A lone leucine, set in a loop crowded with arginines and aspartates, marks this site on farnesyl diphosphate synthase from Lachnospiraceae. The helical, 88-residue minibinder lies across that loop and reaches the target's C-terminal tail.

Target: MDIKQALQKKKEEVDRILEHFLLEEKGQDRIGRAAMNYSFMAPGKRIRPILLESAFYLFAKEEEERVVLPILHAFMASIEMMHSFSLCHDDLPAMDNDRLRRGQDSTWAHFDEAQGILAGDALSLYAFQSALEAYRTVKCSGALEQNTRLEKKIEERVLSALFLLSKEAGIDGMVGGQVVDILKEGQALSEEELFFIMEKKTAALLKASLLMGAVLAGAGEKEQEALSAYGEALGLAFQIQDDILDEISTTEELGKPVHSDKEEGKTTAYTLYGREGAEKKVREYTEKAVQALDGLHDGGVQSRAGSSPNVPMEKAGGTESLEHPESLEYSESLEHPERTEREYLFLRELTAYLAGRRK

Starting binder: GLEEALRYLLRLLYRNPKNTPMSPRENRAVEMVIREGMAATREARARGDEETADALDRSLKKLDRFARKGNKRKAIVVSEYMIEVINS

Structure prediction before any mutation:
């Protein structure tokens, strides 16, 4: 698989999806709507909605997909709105005081500080509004009218996804991590404090993305536990690699950052463990992430049906299912085995790619 | 382009590399690098070169911070790094 080409295709698809969630920039509050759009549509990698979508398709059932699709797209936009809110506020003069982001002025630098604050505030709430409106639209459309059991399942899944969004983006997740990051600015961190910040500020939204996608598809508790472990390990590997890359951009390559007496002296995995120690941590968390994915693929996907042909690849026949003979059960499951395998391989290769970034 | 802007900034900084407030000319050179760098970041992202885009995004933020603080030594290092990034 060409992971860079696959990412570019998914990013382009995600960008088209996100365009449907832009606000009309009119009325007396049009400047605030413009600031939200500016933040939300700033060019980015779209990793969080990509993870959400991939996790959904790992478990999605054909009969549910068309009904759930508008809801899926809304949650993909919602997680990106949460991410955009965090960046919008992180750049503020009171926070990191950055006037540049994603090849353009940061939101506060482009508009003003007050509008930067309000745009972030509004994005964090609009994330919930967007998801709720999509659910209400599907419910009011009559698409579920003939299937009370499916309607109840979708409602329960939406409530669970909203809980995950609030918990992992709020005080129990990303915001809680940011509170500690700010409180300890300019101070040396213990290893425990460093990992609290990385787990909350960075890993929480990645984990939420995966879990929300899985929950919307109806994944069970064991699959959710595996994706939680995957998202946590991925988030830690991702953040530690970012710390390494950040340090090499300003270091004479002597293995120590240059500390002026007025520099922040920030504790990172790089400064705590050194370059080699941080690189070892990236490898360790990447391995844990891959192990969680492999455990999901071997244990969750294969054992899920309790029946034979949609699980073991080397024992399955047929051209699309790789070498197994054609059977009646084979025809009923063909649309998902190949897609599920492709999404699993995509996540596995994405993990290696993100952890292996060189710049 | 960005490489030309970076080399011009580096020439100015190499003449007076001590950490002191940026001169008006040095500040204008930094702003030119930032403008060209933002365009290069968007171009790299649009073509799917996410690593170059990320590296430039991080580096431009740092250059802006170092310039505001008068940290010319780190401004030199990050500018040299950006040249490596765009020529890699």
């Amino acid at each position: 698989m060409d992971i860079k080409q696959a990412l570019q295709k998914k990013k382009e698809e995600v960008d088209r999806i996100l365009e449907h969630f832009l606000l009309e920039e009119k009325g007396q509050d049009r400047i605030g709507r413009a600031a939200m759009n500016y933040s939300f549509m700033a060019p980015g990698k779209r990793i969080r909605p990509i993870l959400l979508e991939s996790a959904f398709y790992l478990f999605a059932k054909e009969e549910e997909e068309r009904v759930v699709l508008p809801i899926l797209h809304a949650f993909m936009a919602s997680i990106e709105m949460m991410h955009s809110f965090s960046l919008c506020h992180d750049d503020l003069p009171a926070m990191d005081n950055d006037r540049l982001r994603r090849g353009q002025d940061s939101t506060w630098a482009h508009f003003d500080e007050a509008q930067g604050i309000l745009a972030g505030d509004a994005l964090s709430l609009y994330a919930f509004q967007s998801a709720l409106e999509a659910y209400r639209t599907v419910k009011c459309s009559g698409a579920l009218e003939q299937n009370t059991r499916l309607e109840k399942k979708i409602e329960e899944r939406v409530l669970s996804a909203l809980f995950l969004l609030s918990k992992e983006a709020g005080i129990d997740g990303m915001v809680g991590g940011q509170v500690v990051d700010i409180l300890k600015e300019g101070q040396a961190l213990s290893e425990e404090e460093l990992f609290f910040i990385m787990e909350k500020k960075t890993a929480a939204l990645l984990k939420a993305s995966l879990l929300m996608g899985a929950v919307l598809a109806g994944a069970g508790e064991k699959e959710q536990e595996a994706l939680s472990a995957y998202g946590e390990a991925l988030g830690l590997a991702f953040q530690i690699q970012d710390d390494i890359l950040d340090e090499i951009s300003t270091t004479e390559e002597l293995g120590k950052p240059v500390h002026s007496d007025k520099e922040e002296g920030k504790t990172t995995a790089y400064t705590l463990y050194g370059r080699e120690g941080a690189e070892k941590k990236v490898r360790e968390y990447t391995e844990k992430a891959v192990q969680a994915l492999d455990g999901l693929h071997d244990g969750g996907v294969q054992s899920r049906a309790g029946s034979s042909p949609n699980v073991p690849m080397e024992k399955a026949g047929g051209t699309e299912s790789l070498e197994h003979p054609e059977s009646l059960e084979y025809s009923e499951s063909l649309e998902h085995p190949e897609r599920t395998e492709r999404e699993y391989l995509f996540l596995r290769e994405l993990t290696a790619y993100l952890a292996g970034r060189r710049k | 382009g960005l490489e030309e802007a970076l080399r011009y900034l580096l020439r100015l900084l190499y003449r007076n590399p001590k950490n002191t407030p940026m001169s008006p000319r040095e500040n204008r050179a930094v702003e030119m690098v930032i403008r060209e760098g933002m365009a290069a970041t968007r171009e790299a992202r649009a073509r799917g070169d996410e690593e170059t885009a990320d590296a430039l995004d991080r580096s431009l933020k740092k250059l802006d911070r170092f310039a505001r603080k008068g940290n010319k030594r780190k401004a030199i290092v990050v500018s040299e790094y950006m040249i490596e990034v765009i020529n890699s």

All structures and binding changes here come from computational prediction, with nothing measured at the bench. Each design is compared with the parent, the best binder up to that point.

## Design 1: D57E/L60S

On helix 3, binder Asp57 hydrogen-bonds to the backbone of target Arg102, while Leu60 grazes target Leu100. The pair is predicted to be deleterious and is dropped. Glu57 keeps the hydrogen bond, but binder Arg45 and Glu50 lose target Lys11. Serine may weaken the binder's hydrophobic packing, though neither substitution is isolated.

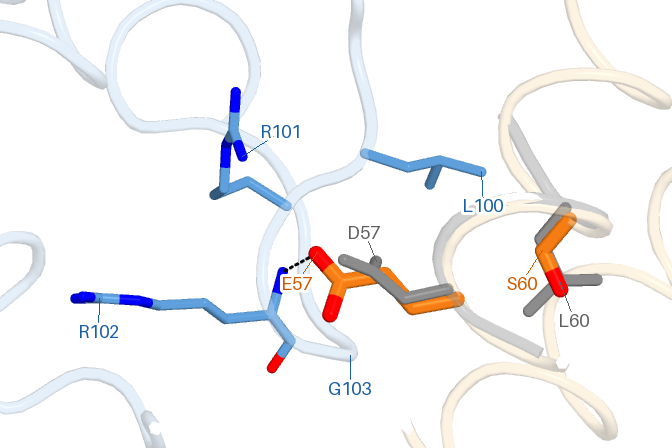
D57E/L60S beside target Leu100 to Gly103, with old side chains gray, new ones orange and target residues blue. Dashes in these pictures mark polar contacts in a single prediction; a bond that most other predictions lack is treated as absent in the text.

## Design 2: D57Y

Tyrosine replaces binder Asp57, the partner of the target's Arg102 backbone. The predicted effect is strongly deleterious, so Asp57 stays. No reliable binding pose emerges. A bulky, uncharged ring probably fits poorly against this arginine-rich stretch.

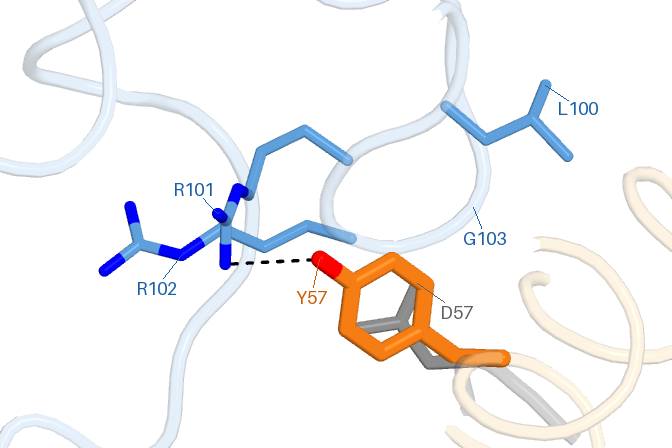
D57Y beside target Leu100, Arg101, Arg102 and Gly103.

## Design 3: A55T/R73L

Binder Ala55, on helix 3, rests against the target's terminal Lys359; Arg73, on helix 4, has no consistent partner. Together the substitutions are predicted to be highly deleterious and are discarded. The model cannot place the binder with confidence. Branched threonine might crowd Lys359, but R73L could equally be responsible.

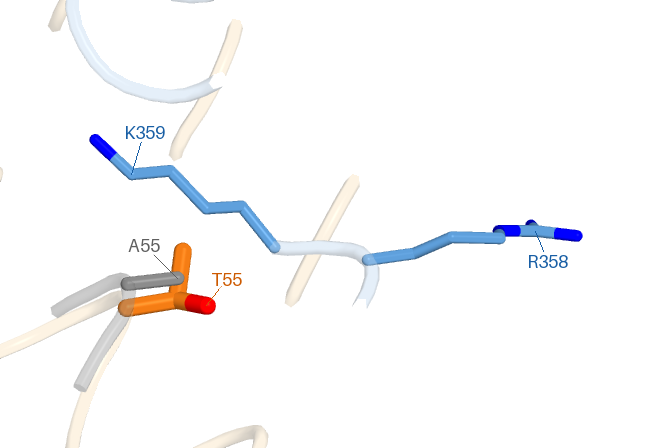
A55T near target Arg358 and Lys359.

## Design 4: M32R

Binder Met32, on helix 2, makes no lasting contact with the target. Arginine here is predicted to be deleterious, and the parent stands. The new side chain also finds no partner, so the contacts leave this result unexplained.

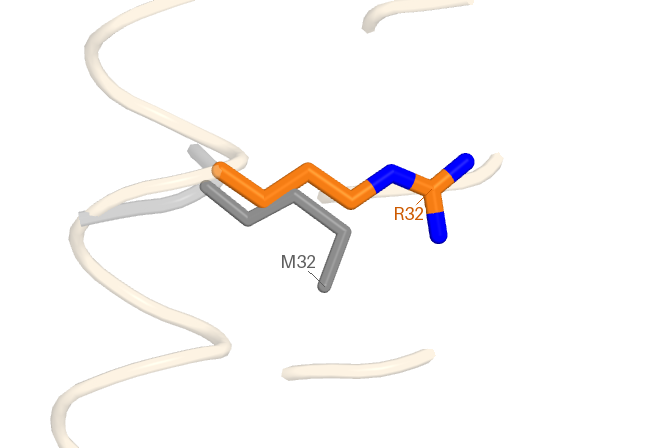
M32R, with no target residue near enough to draw.

## Design 5: I34V/D64L/Y81R

Binder Ile34 leans on target Leu100, Asp64 forms a salt bridge with target Arg99, and Tyr81 lies against target Ser249. A strongly deleterious effect is predicted, and none of the substitutions is kept. The pose becomes uncertain. With helices 2, 3 and 4 all altered, the blame cannot be divided.

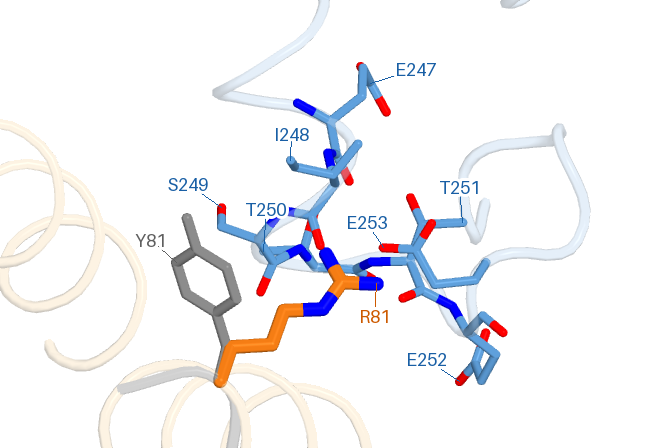
Y81R, overlaid on the parent's pose, near target Glu247 to Glu253.

## Design 6: E31Q/E51F/L60V

Binder Glu31 pairs with target Arg99, and Leu60 brushes target Leu100. Binder Glu51 sits against target Arg357 and Lys359 and hydrogen-bonds to the Arg358 backbone. This combination is predicted to be deleterious and is set aside. Gln31 loses the salt bridge, while Phe51 gains packing on target Tyr353 but gives up the hydrogen bond. Removing acids from a basic surface is a plausible cost.

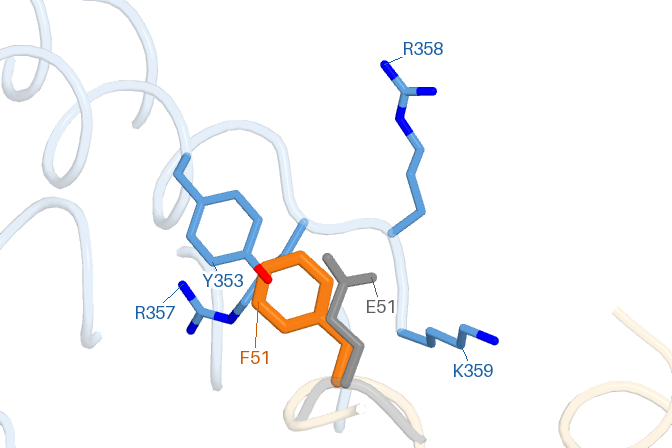
E51F among target Tyr353, Arg357, Arg358 and Lys359.

## Design 7: R45E/R65S

Binder Arg45, on helix 2, touches target Lys11, Pro43 and Gly44, close to the like charge of target Lys45. Binder Arg65, on helix 3, pairs with target Asp98. The change is predicted to be beneficial, making this the new parent. Glu45 still touches Pro43, Ser65 has no steady partner, and binder Thr41 and Asp57 now pack against target Arg102. Relief of repulsion near Lys45 is a likely reason, although the substitutions are not separated.

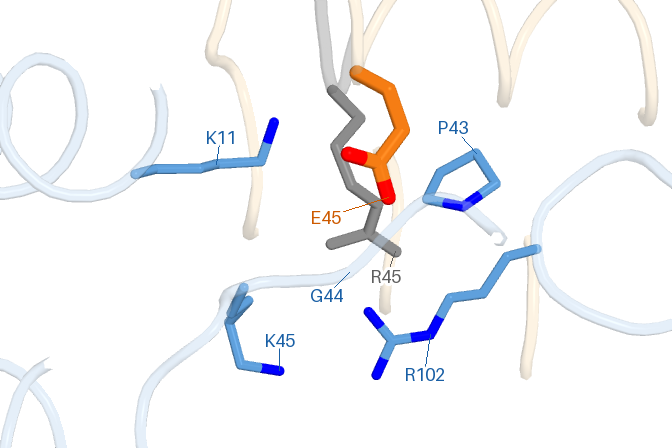
R45E near target Lys11, Pro43, Gly44, Lys45 and Arg102.

## Design 8: L60F/V78I

Binder Leu60 and Val78 only skim target Leu100 and Ser249, respectively. Enlarging both is predicted to be deleterious, so the parent is retained. Ile78 now meets Ser249, but Phe60 gains nothing, and binder Met38 and Arg58 lose their packing on target Leu100 and Asp246. The added bulk may shift the helices.

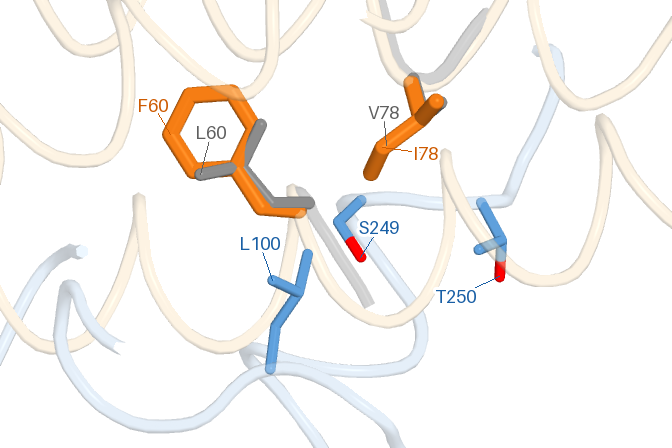
L60F/V78I with target Leu100, Ser249 and Thr250.

## Design 9: E51R

In the parent, binder Glu51 hydrogen-bonds to target Tyr353 and lies against Arg357 and Lys359. Reversing its charge is predicted to be severely deleterious, and Glu51 stays. Arg51 retains only packing on Tyr353, probably because the target's basic tail repels it.

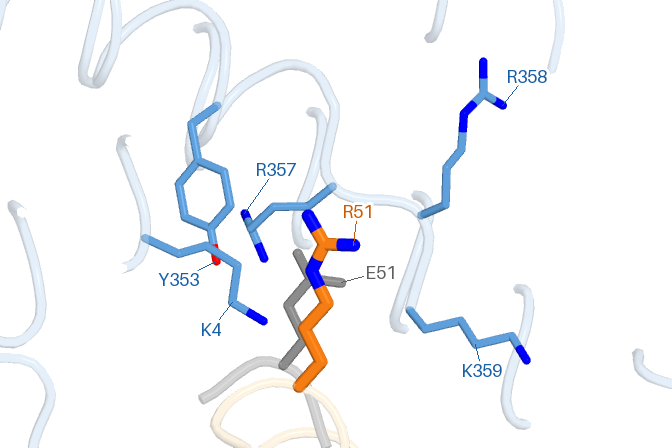
E51R near target Lys4, Tyr353 and Arg357 to Lys359.

## Design 10: M38Y/S59G/S65R

Binder Met38, on helix 2, covers target Leu100, Gly103 and Gln104. Binder Ser59 grazes target Ser249, and Ser65 has no regular contact. The set is predicted to be beneficial and becomes the parent. Tyr38 extends to hydrogen-bond with target Asp105, Arg65 restores the Asp98 salt bridge, and binder Arg58 and Leu60 settle against target Ser249 and Leu100. Gly59 has no steady partner. Any of the substitutions could contribute.

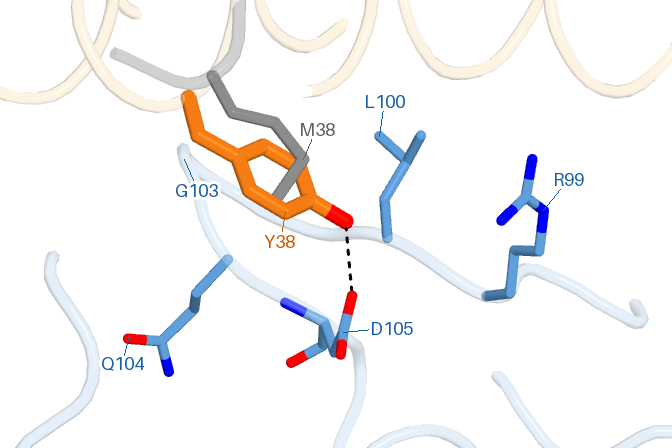
M38Y beside target Arg99, Leu100, Gly103, Gln104 and Asp105.

## Design 11: E45I

In the parent, binder Glu45 touches target Pro43 and forms a salt bridge with Arg102. Isoleucine is predicted to be beneficial and is carried forward. It packs against both residues despite giving up the bridge. Nonpolar contact with the proline ring and the arginine's aliphatic stem seems to suit this spot better than either charge.

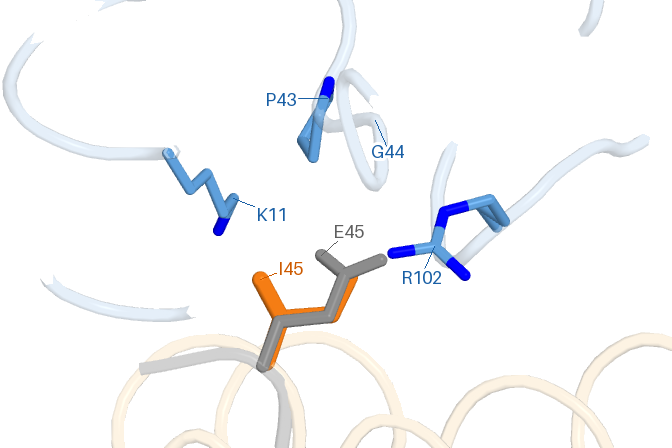
E45I near target Lys11, Pro43, Gly44 and Arg102.

## Design 12: I34Y/K61F

Binder Ile34 contacts target Leu100, while Lys61 stretches along target Asp98, Leu100 and the like-charged Arg101. The aromatic pair is predicted to be strongly deleterious and is rejected. Tyr34 still meets Leu100, but Phe61 keeps only Asp98, and the bridge from binder Glu31 to target Arg99 disappears. One or both rings may be too bulky for the loop.

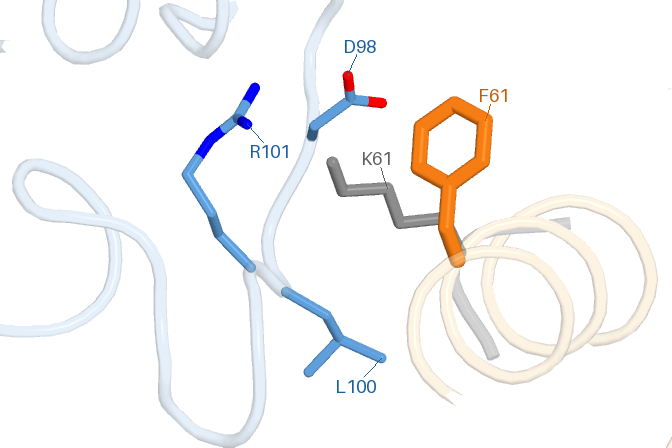
K61F beside target Asp98, Leu100 and Arg101.

## Design 13: Y81D

Binder Tyr81, on helix 4, rests on target Ser249. The prediction for aspartate is deleterious, so tyrosine remains. Asp81 scarcely reaches the target, and binder Lys62 and Phe66 lose target Thr250. The ring probably supplies packing that steadies this edge.

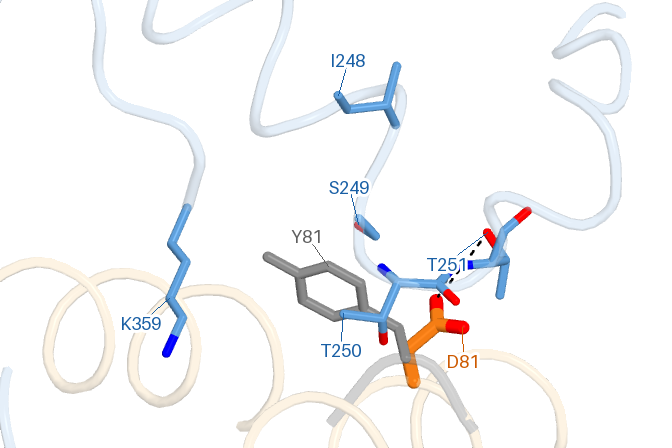
Y81D near target Ile248 to Thr251 and Lys359.

## Design 14: Y38M/R65K

Binder Tyr38 spans target Leu100, Gly103 and Gln104 and hydrogen-bonds to Asp105, while Arg65 pairs with target Asp98. This design is predicted to be neutral, and the parent is kept. Met38 loses Asp105; Lys65 preserves the salt bridge and adds a hydrogen bond to the target's Asp96 backbone. Either the Asp105 contact matters little or the substitutions offset each other.

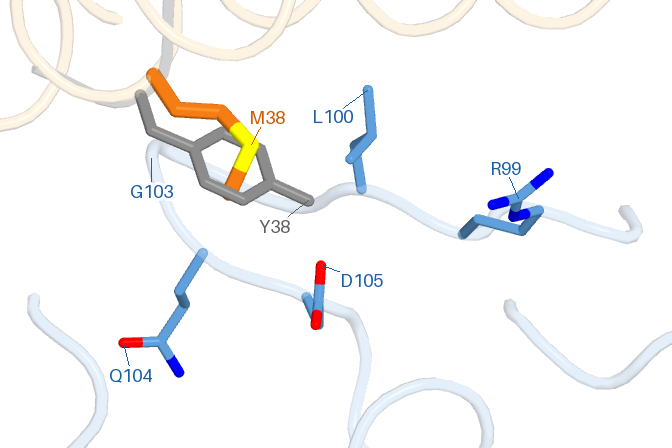
Y38M beside target Arg99, Leu100, Gly103, Gln104 and Asp105.

## What the target asks of a binder

Design 11 is the best overall, with a confidently modelled interface and a large predicted gain over the start. Its net substitutions are M38Y/R45I/S59G.

Final binder: GLEEALRYLLRLLYRNPKNTPMSPRENRAVEMVIREGYAATREAIARGDEETADALDRGLKKLDRFARKGNKRKAIVVSEYMIEVINS

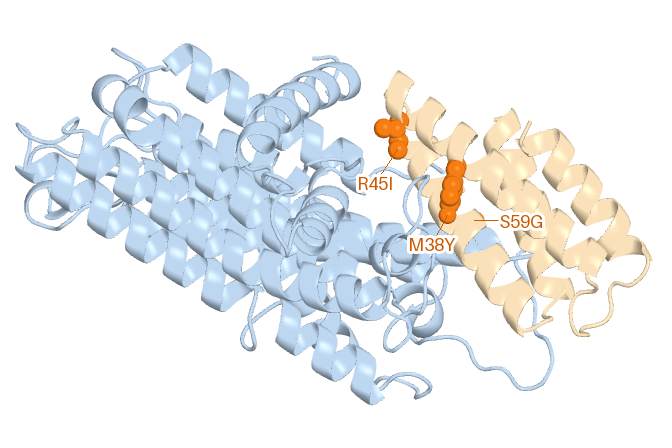
The final complex, with the target pale blue, the binder pale orange and side chains that differ from the start as orange spheres.

The predictions favor surrounding target Leu100 with binder Ile34, Leu60, the flexible chain of Lys61, and tyrosine or methionine at 38. Binder position 45 does best with nonpolar isoleucine against target Pro43 and Arg102, and Tyr81 outperforms aspartate against target Ser249.

Around this packing, the modelled interface matches charges. Binder Glu31 and Asp64 face target Arg99, Glu50 and Asp54 meet Arg102, Asp57 holds that arginine's backbone, and Glu51 lies against the basic tail. Binder Lys62 pairs with target Asp246, and arginine or lysine at 65 with target Asp98.

The clearest substitutions to avoid are arginine at binder positions 51 and 32, tyrosine at 57 and aspartate at 81. New aromatic rings at 34, 60 and 61 also fare poorly in the predictions, though only tested in combinations.